# Design review: a nanobody against ClpS

The starting design is a 118-residue nanobody modelled against the ATP-dependent Clp protease adaptor ClpS from Actinophytocola sp. All structures and binding effects here are computed predictions, not measurements.

Target sequence: MNTTWRVVILDDHVNSYAVVVYLLQTLCGMTLEHAVRFANDVHHRGSADVAVFPAQEEAERLVVAFQRRGLHATARRG

Starting design: EVQLVESGGGLVQPGGSLRLSCAASDYLSNLLQVGWYRQAPGKGREFVAAITSAGITYYADSVKGRFTISRDNSKNTVYLQMNSLRAEDTAVYYCAANGLGLSLKIYWGQGTQVTVSS

In silico complex, binder last:
């Protein structure tokens, strides 16, 4: 079975748009253009998947990295 | 689309060493991370090691201190140096690369067999 683990970013209405874009660039390596489009998706849709991993522990490491910087993130099997 | 090709597997005695290679068809800096996973007969696939685009490394506890992951950006290749091999390291080893945001996908290689046997 090819189980994947998704990291989901949730819109929280607390963090500024610039902070979200910065974290996507620094934690995920997104280009500015990609990070801007992703942040817009989170805002308009309430949440969006930022990355997928084959192992739960990989997804959890990224979730913790976002959470330590005040962004709402979770890992879902998926 | 990213293609990954593993090499370096084989038969080795306990205590021996092997170096696996994973050649990528795209620049390593365009990937979130590249990792190694293994699957032994009758078991699920398990994480072994990963290296991020920034060069940060992660290891499963079972291999920490024995395995070293590294990358060579000029060759678009990730390596797994496996030392002090044990029978329980016997598995098919897979390389995988992670997609980002708008194109969420995990790209898998075909696998390379590592067999540790006296």
């Amino acid at each position: 079975m090819n189980t994947t683990w998704r990291v989901v970013i949730l819109d929280d209405h607390v963090n500024s748009y610039a902070v979200v874009v910065y974290l996507l660039q620094t934690l995920c390596g997104m280009t500015l253009e990609h990070a801007v489009r992703f942040a817009n998706d989170v805002h308009h849709r309430g949440s969006a998947d930022v990355a997928v991993f084959p192992a739960q522990e990989e997804a959890e490491r990224l979730v913790v990295a976002f959470q330590r910087r005040g962004l709402h993130a979770t890992a879902r099997r998926g | 689309e990213v293609q990954l090709v593993e090499s370096g597997g084989g038969l080795v005695q306990p205590g021996g060493s092997l170096r696996l290679s994973c050649a990528a068809s795209d620049y390593l800096s365009n990937l979130l991370q590249v990792g190694w996973y293994r699957q032994a007969p009758g078991k699920g696939r398990e994480f072994v090691a990963a290296i991020t685009s920034a060069g940060i490394t992660y290891y499963a506890d079972s291999v920490k201190g024995r395995f070293t992951i590294s990358r060579d950006n000029s060759k678009n290749t990730v390596y797994l140096q496996m030392n002090s091999l044990r029978a329980e390291d016997t598995a098919v080893y897979y390389c995988a690369a992670n997609g980002l945001g708008l194109s969420l996908k995990i790209y898998w290689g075909q696998g390379t067999q590592v067999t540790v046997s006296s």

Numbering is sequential along each chain, not by antibody convention. The binder gathers around the target's Asp49–Phe53 strand. Its CDR3 lays Leu104 and Ile106 along the strand, while Asn98 hydrogen-bonds to the backbone of target Val52. From CDR1, Leu32 and Gln33 meet target Phe53. Framework residues Tyr37, Phe47 and Trp108 cover target Pro54 and the following helix, where Tyr58 of CDR2 rests against target Arg61.

## CDR3 along the target strand

The first step, p.Ile106Val, leaves predicted binding essentially unchanged. Valine keeps isoleucine's contacts with target Val52, Phe53 and Pro54, suggesting that the extra carbon adds little. The baseline retains Ile106.

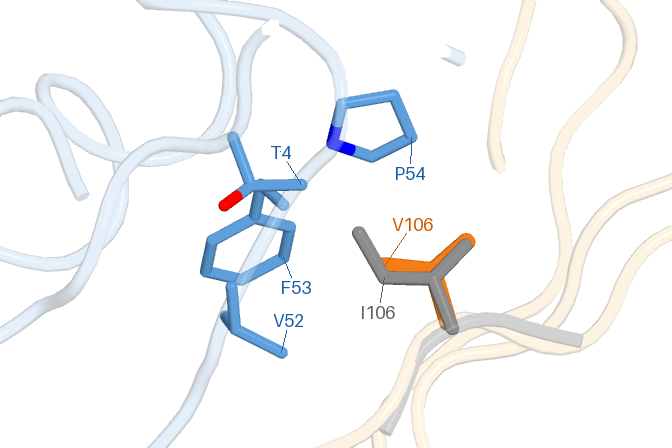
The p.Ile106Val substitution, old side chain gray and new orange, with target Thr4, Val52, Phe53 and Pro54 in blue. These views use one predicted model apiece and draw its polar contacts as dashes; the text goes by what most predictions agree on, which may be fewer bonds.

With p.Ile106Asp, predicted affinity decreases. The variant cannot be placed reliably, plausibly because a carboxylate is costly to bury against this nonpolar patch.

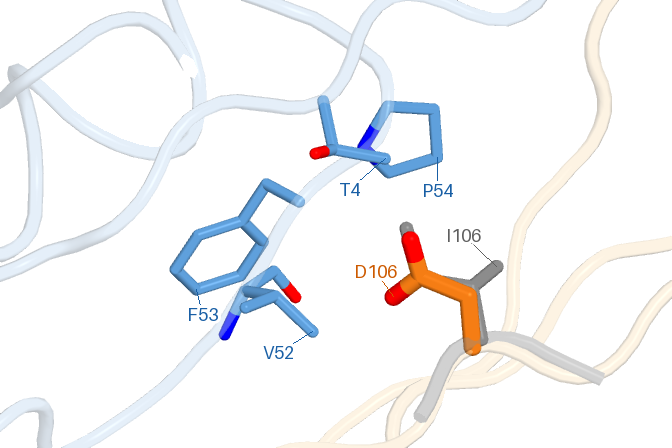
The p.Ile106Asp variant laid onto the baseline pose, beside target Val52, Phe53 and Pro54.

The combination p.Tyr58Asp/p.Leu102Glu/p.Ile106His is predicted to impair binding. The original residues touch target Arg61, His34 and the Val52–Pro54 patch, respectively. No dependable complex emerges, and the three effects cannot be separated.

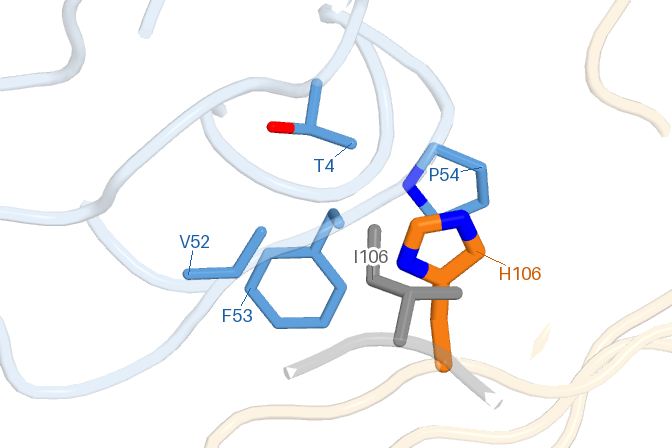
The p.Ile106His substitution near target Val52, Phe53 and Pro54.

With p.Ala54Val/p.Asn98Ser/p.Lys105Arg, predicted affinity rises sharply, and all three enter the baseline. Ser98 preserves asparagine's hydrogen bond to the target Val52 backbone and its contact with Phe53. Before and after, binder position 54 lacks a steady partner and position 105 only grazes Val52, with which binder Leu104 loses contact. Serine may fit more easily, but the contacts do not explain the gain or single out a substitution.

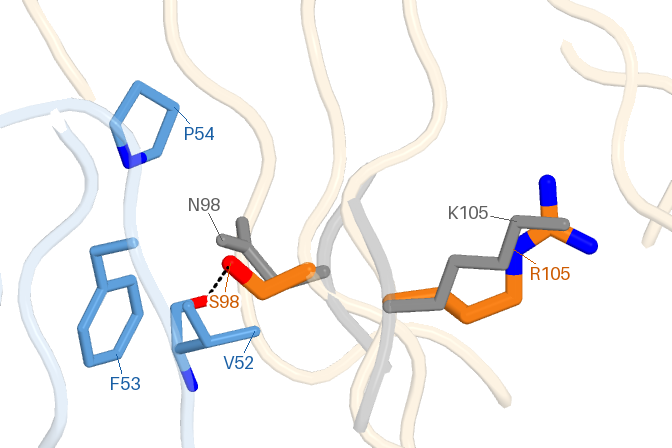
The p.Asn98Ser/p.Lys105Arg substitutions with target Val52, Phe53 and Pro54.

Predicted binding is greatly reduced by p.Ser98Lys. The model finds no reliable arrangement, suggesting that a long, charged side chain cannot fit where serine meets the target backbone.

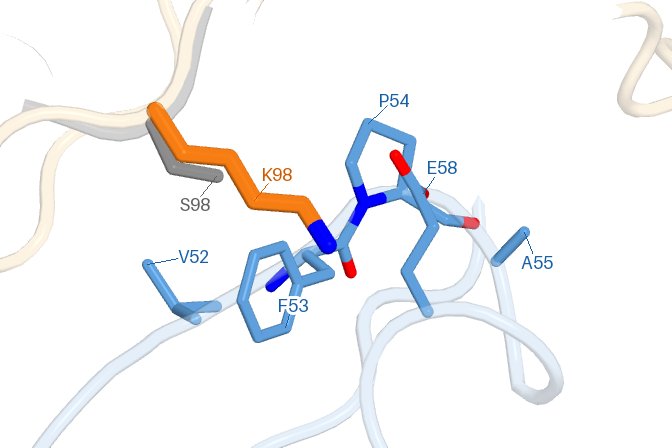
The p.Ser98Lys variant laid onto the baseline pose, near target Val52, Phe53 and Glu58.

## The strand and its flanks

For p.Leu32Trp/p.Ser98Ile/p.Leu100His, predicted affinity falls steeply. In the baseline, Leu32 touches target Cys28 and Phe53, and Leu100 touches target Gly29. The variant's placement is uncertain; added bulk and the loss of serine's hydroxyl could both contribute.

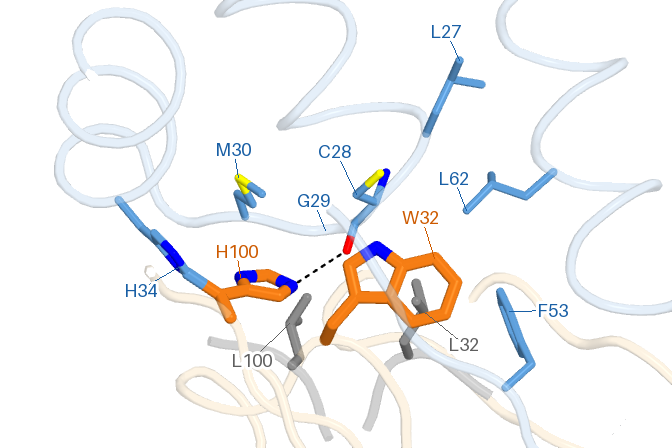
The p.Leu32Trp/p.Leu100His substitutions among target Cys28, Gly29, Met30 and Phe53.

The step p.Gln33Lys/p.Tyr58Thr/p.Leu104Asp is predicted to impair binding severely. Lys33 turns a hydrogen bond with target Glu58 into a salt bridge, while Thr58 keeps target Arg61 but loses Glu58. Asp104 exchanges packing against target Asp49 and Ala51 for a salt bridge to Arg6. The new charge pairs may not repay the lost packing and the cost of shedding water.

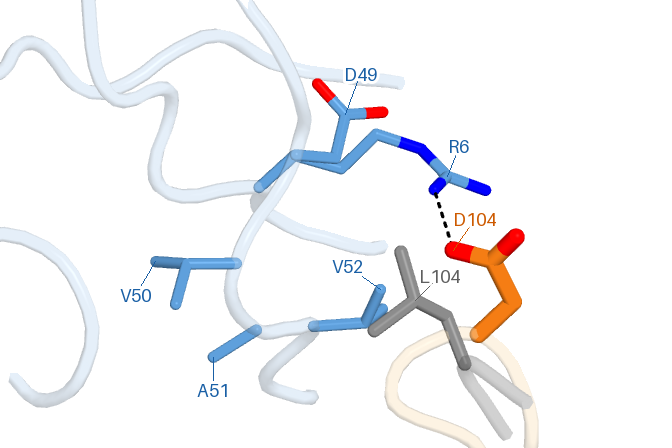
The p.Leu104Asp substitution with target Arg6, Asp49 and Ala51.

On its own, p.Leu104Arg lowers predicted affinity. Arginine forms a salt bridge with target Asp49 but gives up Ala51. Elsewhere, binder Gly101 and Leu102 gain backbone hydrogen bonds to target Val50 and His34, while binder Tyr58 loses target Glu58. Leucine's nonpolar cover of the strand seems worth more than these polar gains.

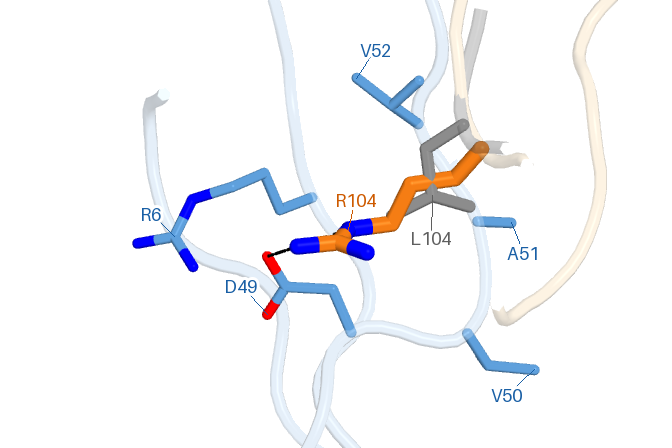
The p.Leu104Arg substitution beside target Arg6 and Asp49 through Val52.

Predicted affinity drops sharply with p.Tyr58Gly/p.Ser98Ile/p.Leu104Arg. The substitutions remove the ring lying against target Glu58 and Arg61, the hydroxyl beside Val52 and the leucine over Ala51. No trustworthy pose remains to show which loss matters most.

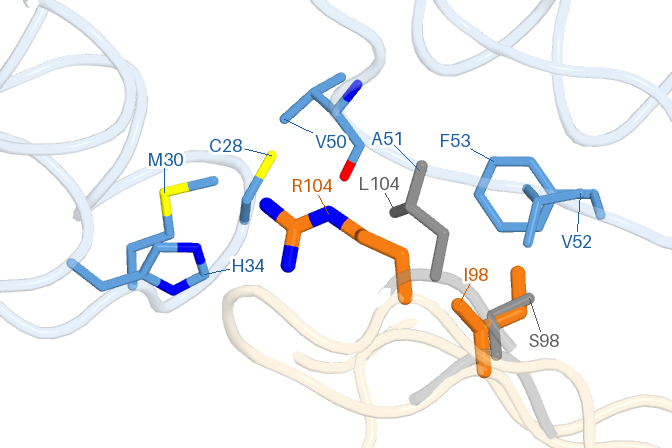
The p.Ser98Ile/p.Leu104Arg substitutions laid onto the baseline pose, near target His34 and Val50 through Phe53.

A large decrease in predicted affinity follows p.Ser98Trp. The complex is poorly defined, probably because an indole needs far more room than serine beside target Val52 and Phe53.

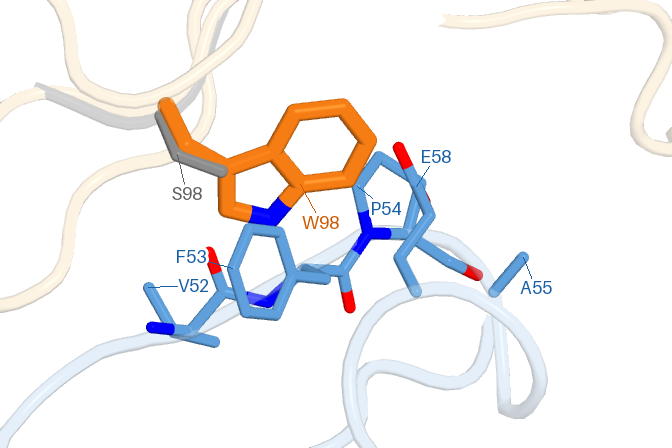
The p.Ser98Trp variant laid onto the baseline pose, with target Val52, Phe53 and Pro54.

With p.Ser98Phe, predicted binding is strongly reduced. Again the binder has no settled placement. Phenylalanine cannot supply serine's side-chain hydrogen bond, and together with lysine and tryptophan it suggests a tight size limit.

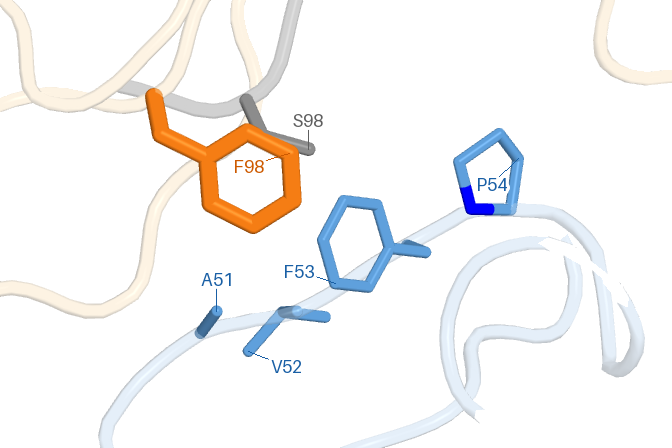
The p.Ser98Phe substitution next to target Ala51 through Pro54.

## Around target Cys28 and Arg61

The substitution p.Gly99Thr increases predicted affinity and joins the baseline. Neither residue touches the target consistently, but binder Ser53 gains a hydrogen bond to the target Cys28 backbone, and Leu104 regains target Val52. Replacing a flexible glycine may steady CDR3 and the way the binder sits.

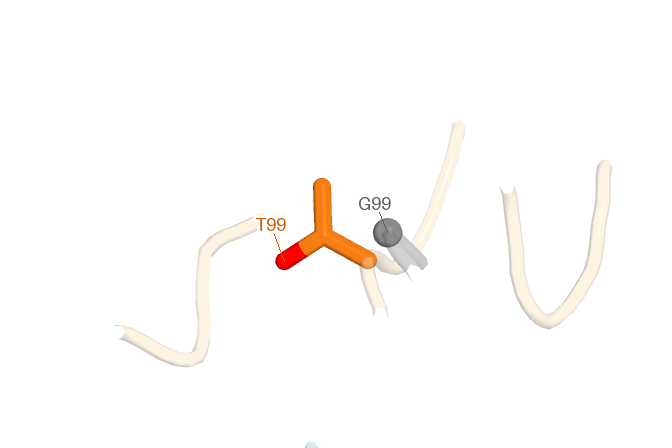
The p.Gly99Thr substitution, with no target residue close enough to draw.

Under p.Ser53Asn/p.Tyr58Thr/p.Ser103Asp, predicted affinity falls. Asn53 maintains the bond to target Cys28, Thr58 keeps target Arg61 but loses Glu58, and position 103 still has no stable contact. Binder Leu32 loses target Ala51, while Gly101 gains a backbone bond to target Val50. These mixed changes identify no single cause.

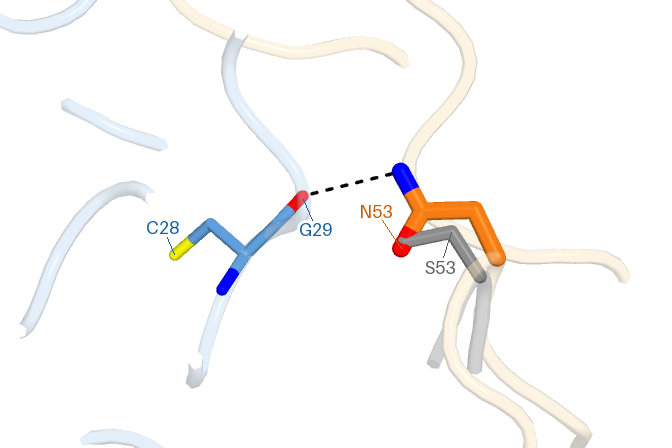
The p.Ser53Asn substitution beside target Cys28 and Gly29.

Predicted binding is reduced by p.Leu32Phe/p.Ser53Ala/p.Val54Thr. Phe32 trades target Ala51 for Leu62, Ala53 loses the hydrogen bond to Cys28, and Thr54 lacks valine's glancing contacts around target Thr26. A new backbone bond from binder Gly101 to target Val50 apparently does not compensate.

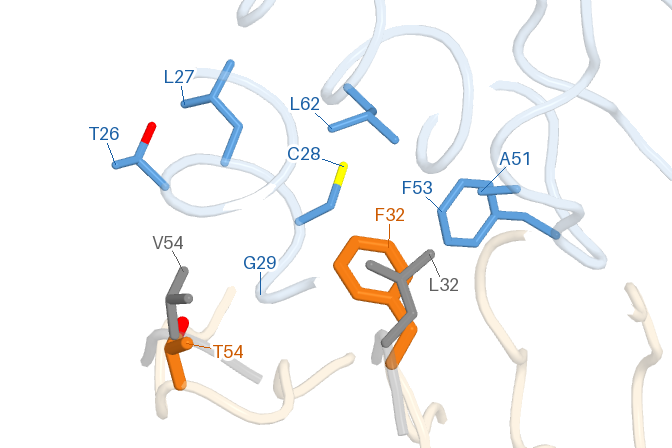
The p.Leu32Phe/p.Val54Thr substitutions among target Thr26, Cys28, Phe53 and Leu62.

After p.Ser53Gly/p.Tyr58Glu/p.Leu104Ile, predicted affinity is about the same, so the baseline stands. The binder's new Glu58 forms a salt bridge with target Arg61, and Ile104 keeps leucine's strand contacts except Val50. Gly53 loses the Cys28 bond and Leu32 loses its packing, while binder Leu31, Ala50 and Leu100 pick up target Met30, Glu58 and Phe53, respectively. Gains and losses may cancel.

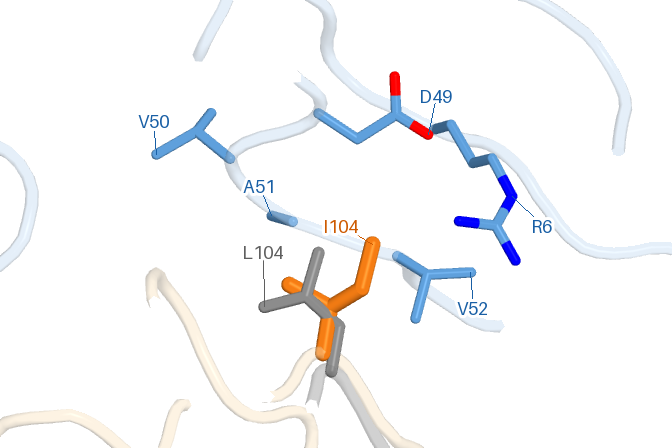
The p.Leu104Ile substitution over target Asp49 through Val52.

## CDR2 and the patch at target Pro54

The step p.Ser53Thr/p.Tyr59Thr/p.Ile106Pro greatly decreases predicted affinity. In the baseline, Ser53 bonds to target Cys28, the Tyr59 backbone bonds to Arg61, and Ile106 covers Thr4 and Val52–Pro54. Proline could distort CDR3, but the variant's pose is unresolved and the other substitutions may contribute.

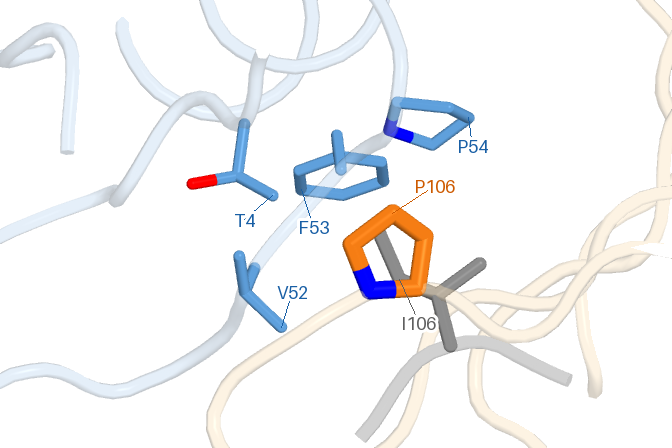
The p.Ile106Pro substitution with target Thr4, Val52, Phe53 and Pro54.

With p.Val54Ala/p.Thr57Pro/p.Ile106Asn, predicted binding is much weaker. Asn106 adds a hydrogen bond to the target Val52 backbone but loses Thr4. Ala54 loses valine's light contacts, and position 57 remains without a steady partner. Binder Ser53 also loses its Cys28 bond, and Leu104 its Val50 contact. A polar group on the nonpolar patch or a reshaped CDR2 could be responsible.

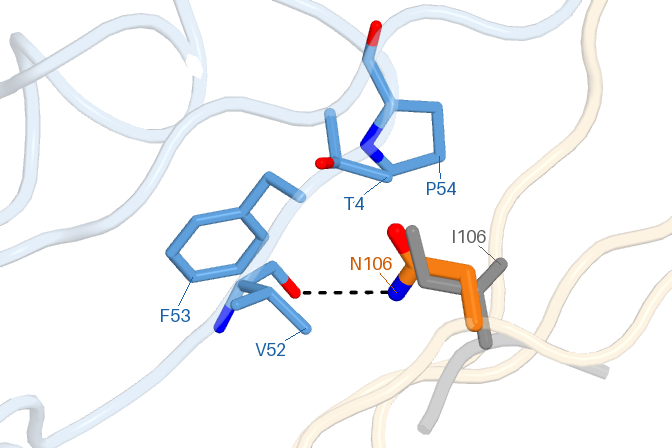
The p.Ile106Asn substitution against target Thr4, Val52, Phe53 and Pro54.

The combination p.Thr52Ser/p.Ser53Asn/p.Tyr58Thr is predicted to improve binding and becomes the baseline. Asn53 holds the bond to target Cys28, and Thr58 retains Arg61 while losing Glu58. The same pair lowers predicted affinity when accompanied by p.Ser103Asp, so the difference lies in adding Ser52, omitting Asp103, or both. Neither binder position makes steady target contact, leaving the mechanism open.

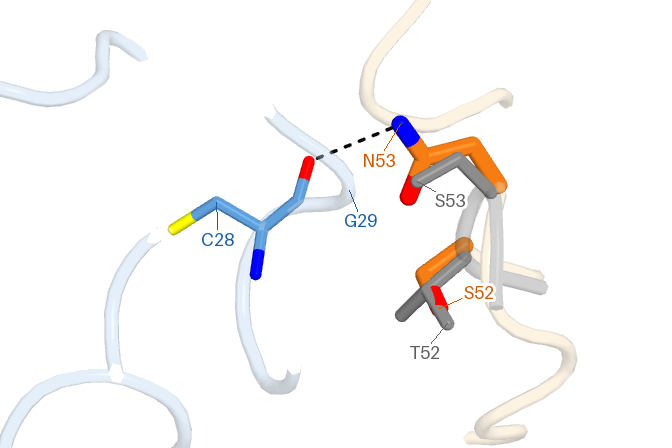
The p.Thr52Ser/p.Ser53Asn substitutions near target Cys28 and Gly29.

## The whole interface

The best design carries p.Thr52Ser/p.Ser53Asn/p.Ala54Val/p.Tyr58Thr/p.Asn98Ser/p.Gly99Thr/p.Lys105Arg. Its predicted binding is far better than the starting design's, and its interface is modelled with confidence.

Final design: EVQLVESGGGLVQPGGSLRLSCAASDYLSNLLQVGWYRQAPGKGREFVAAISNVGITTYADSVKGRFTISRDNSKNTVYLQMNSLRAEDTAVYYCAASTLGLSLRIYWGQGTQVTVSS

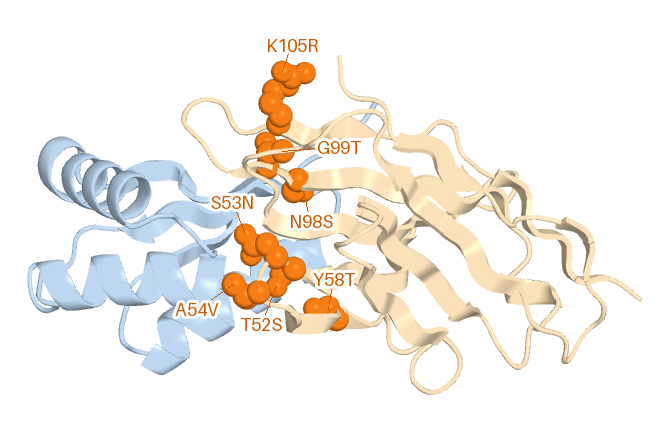
The final complex, target pale blue and binder pale orange, with side chains that differ from the start as orange spheres.

The predictions favor aliphatic cover of the target's Asp49–Pro54 stretch, with leucine at binder position 104 and isoleucine or valine at 106. At 98 they favor a small hydrogen-bonding residue, serine, and at 99 threonine over glycine. Around this core, binder Leu32 and Leu100 meet target Cys28, and Asn53 bonds to its backbone. Binder Gln33 and Tyr37 hydrogen-bond to target Glu58, with Phe47 and Trp108 providing aromatic cover nearby, although these framework residues are untested. Binder position 58 appears more permissive, reaching target Arg61 as tyrosine, threonine or glutamate.

The predictions argue against bulky side chains at 98 and charge at 104 or 106, and less directly against other polar residues or proline at 106. Along this strand, they favor keeping nonpolar packing over trading it for a salt bridge.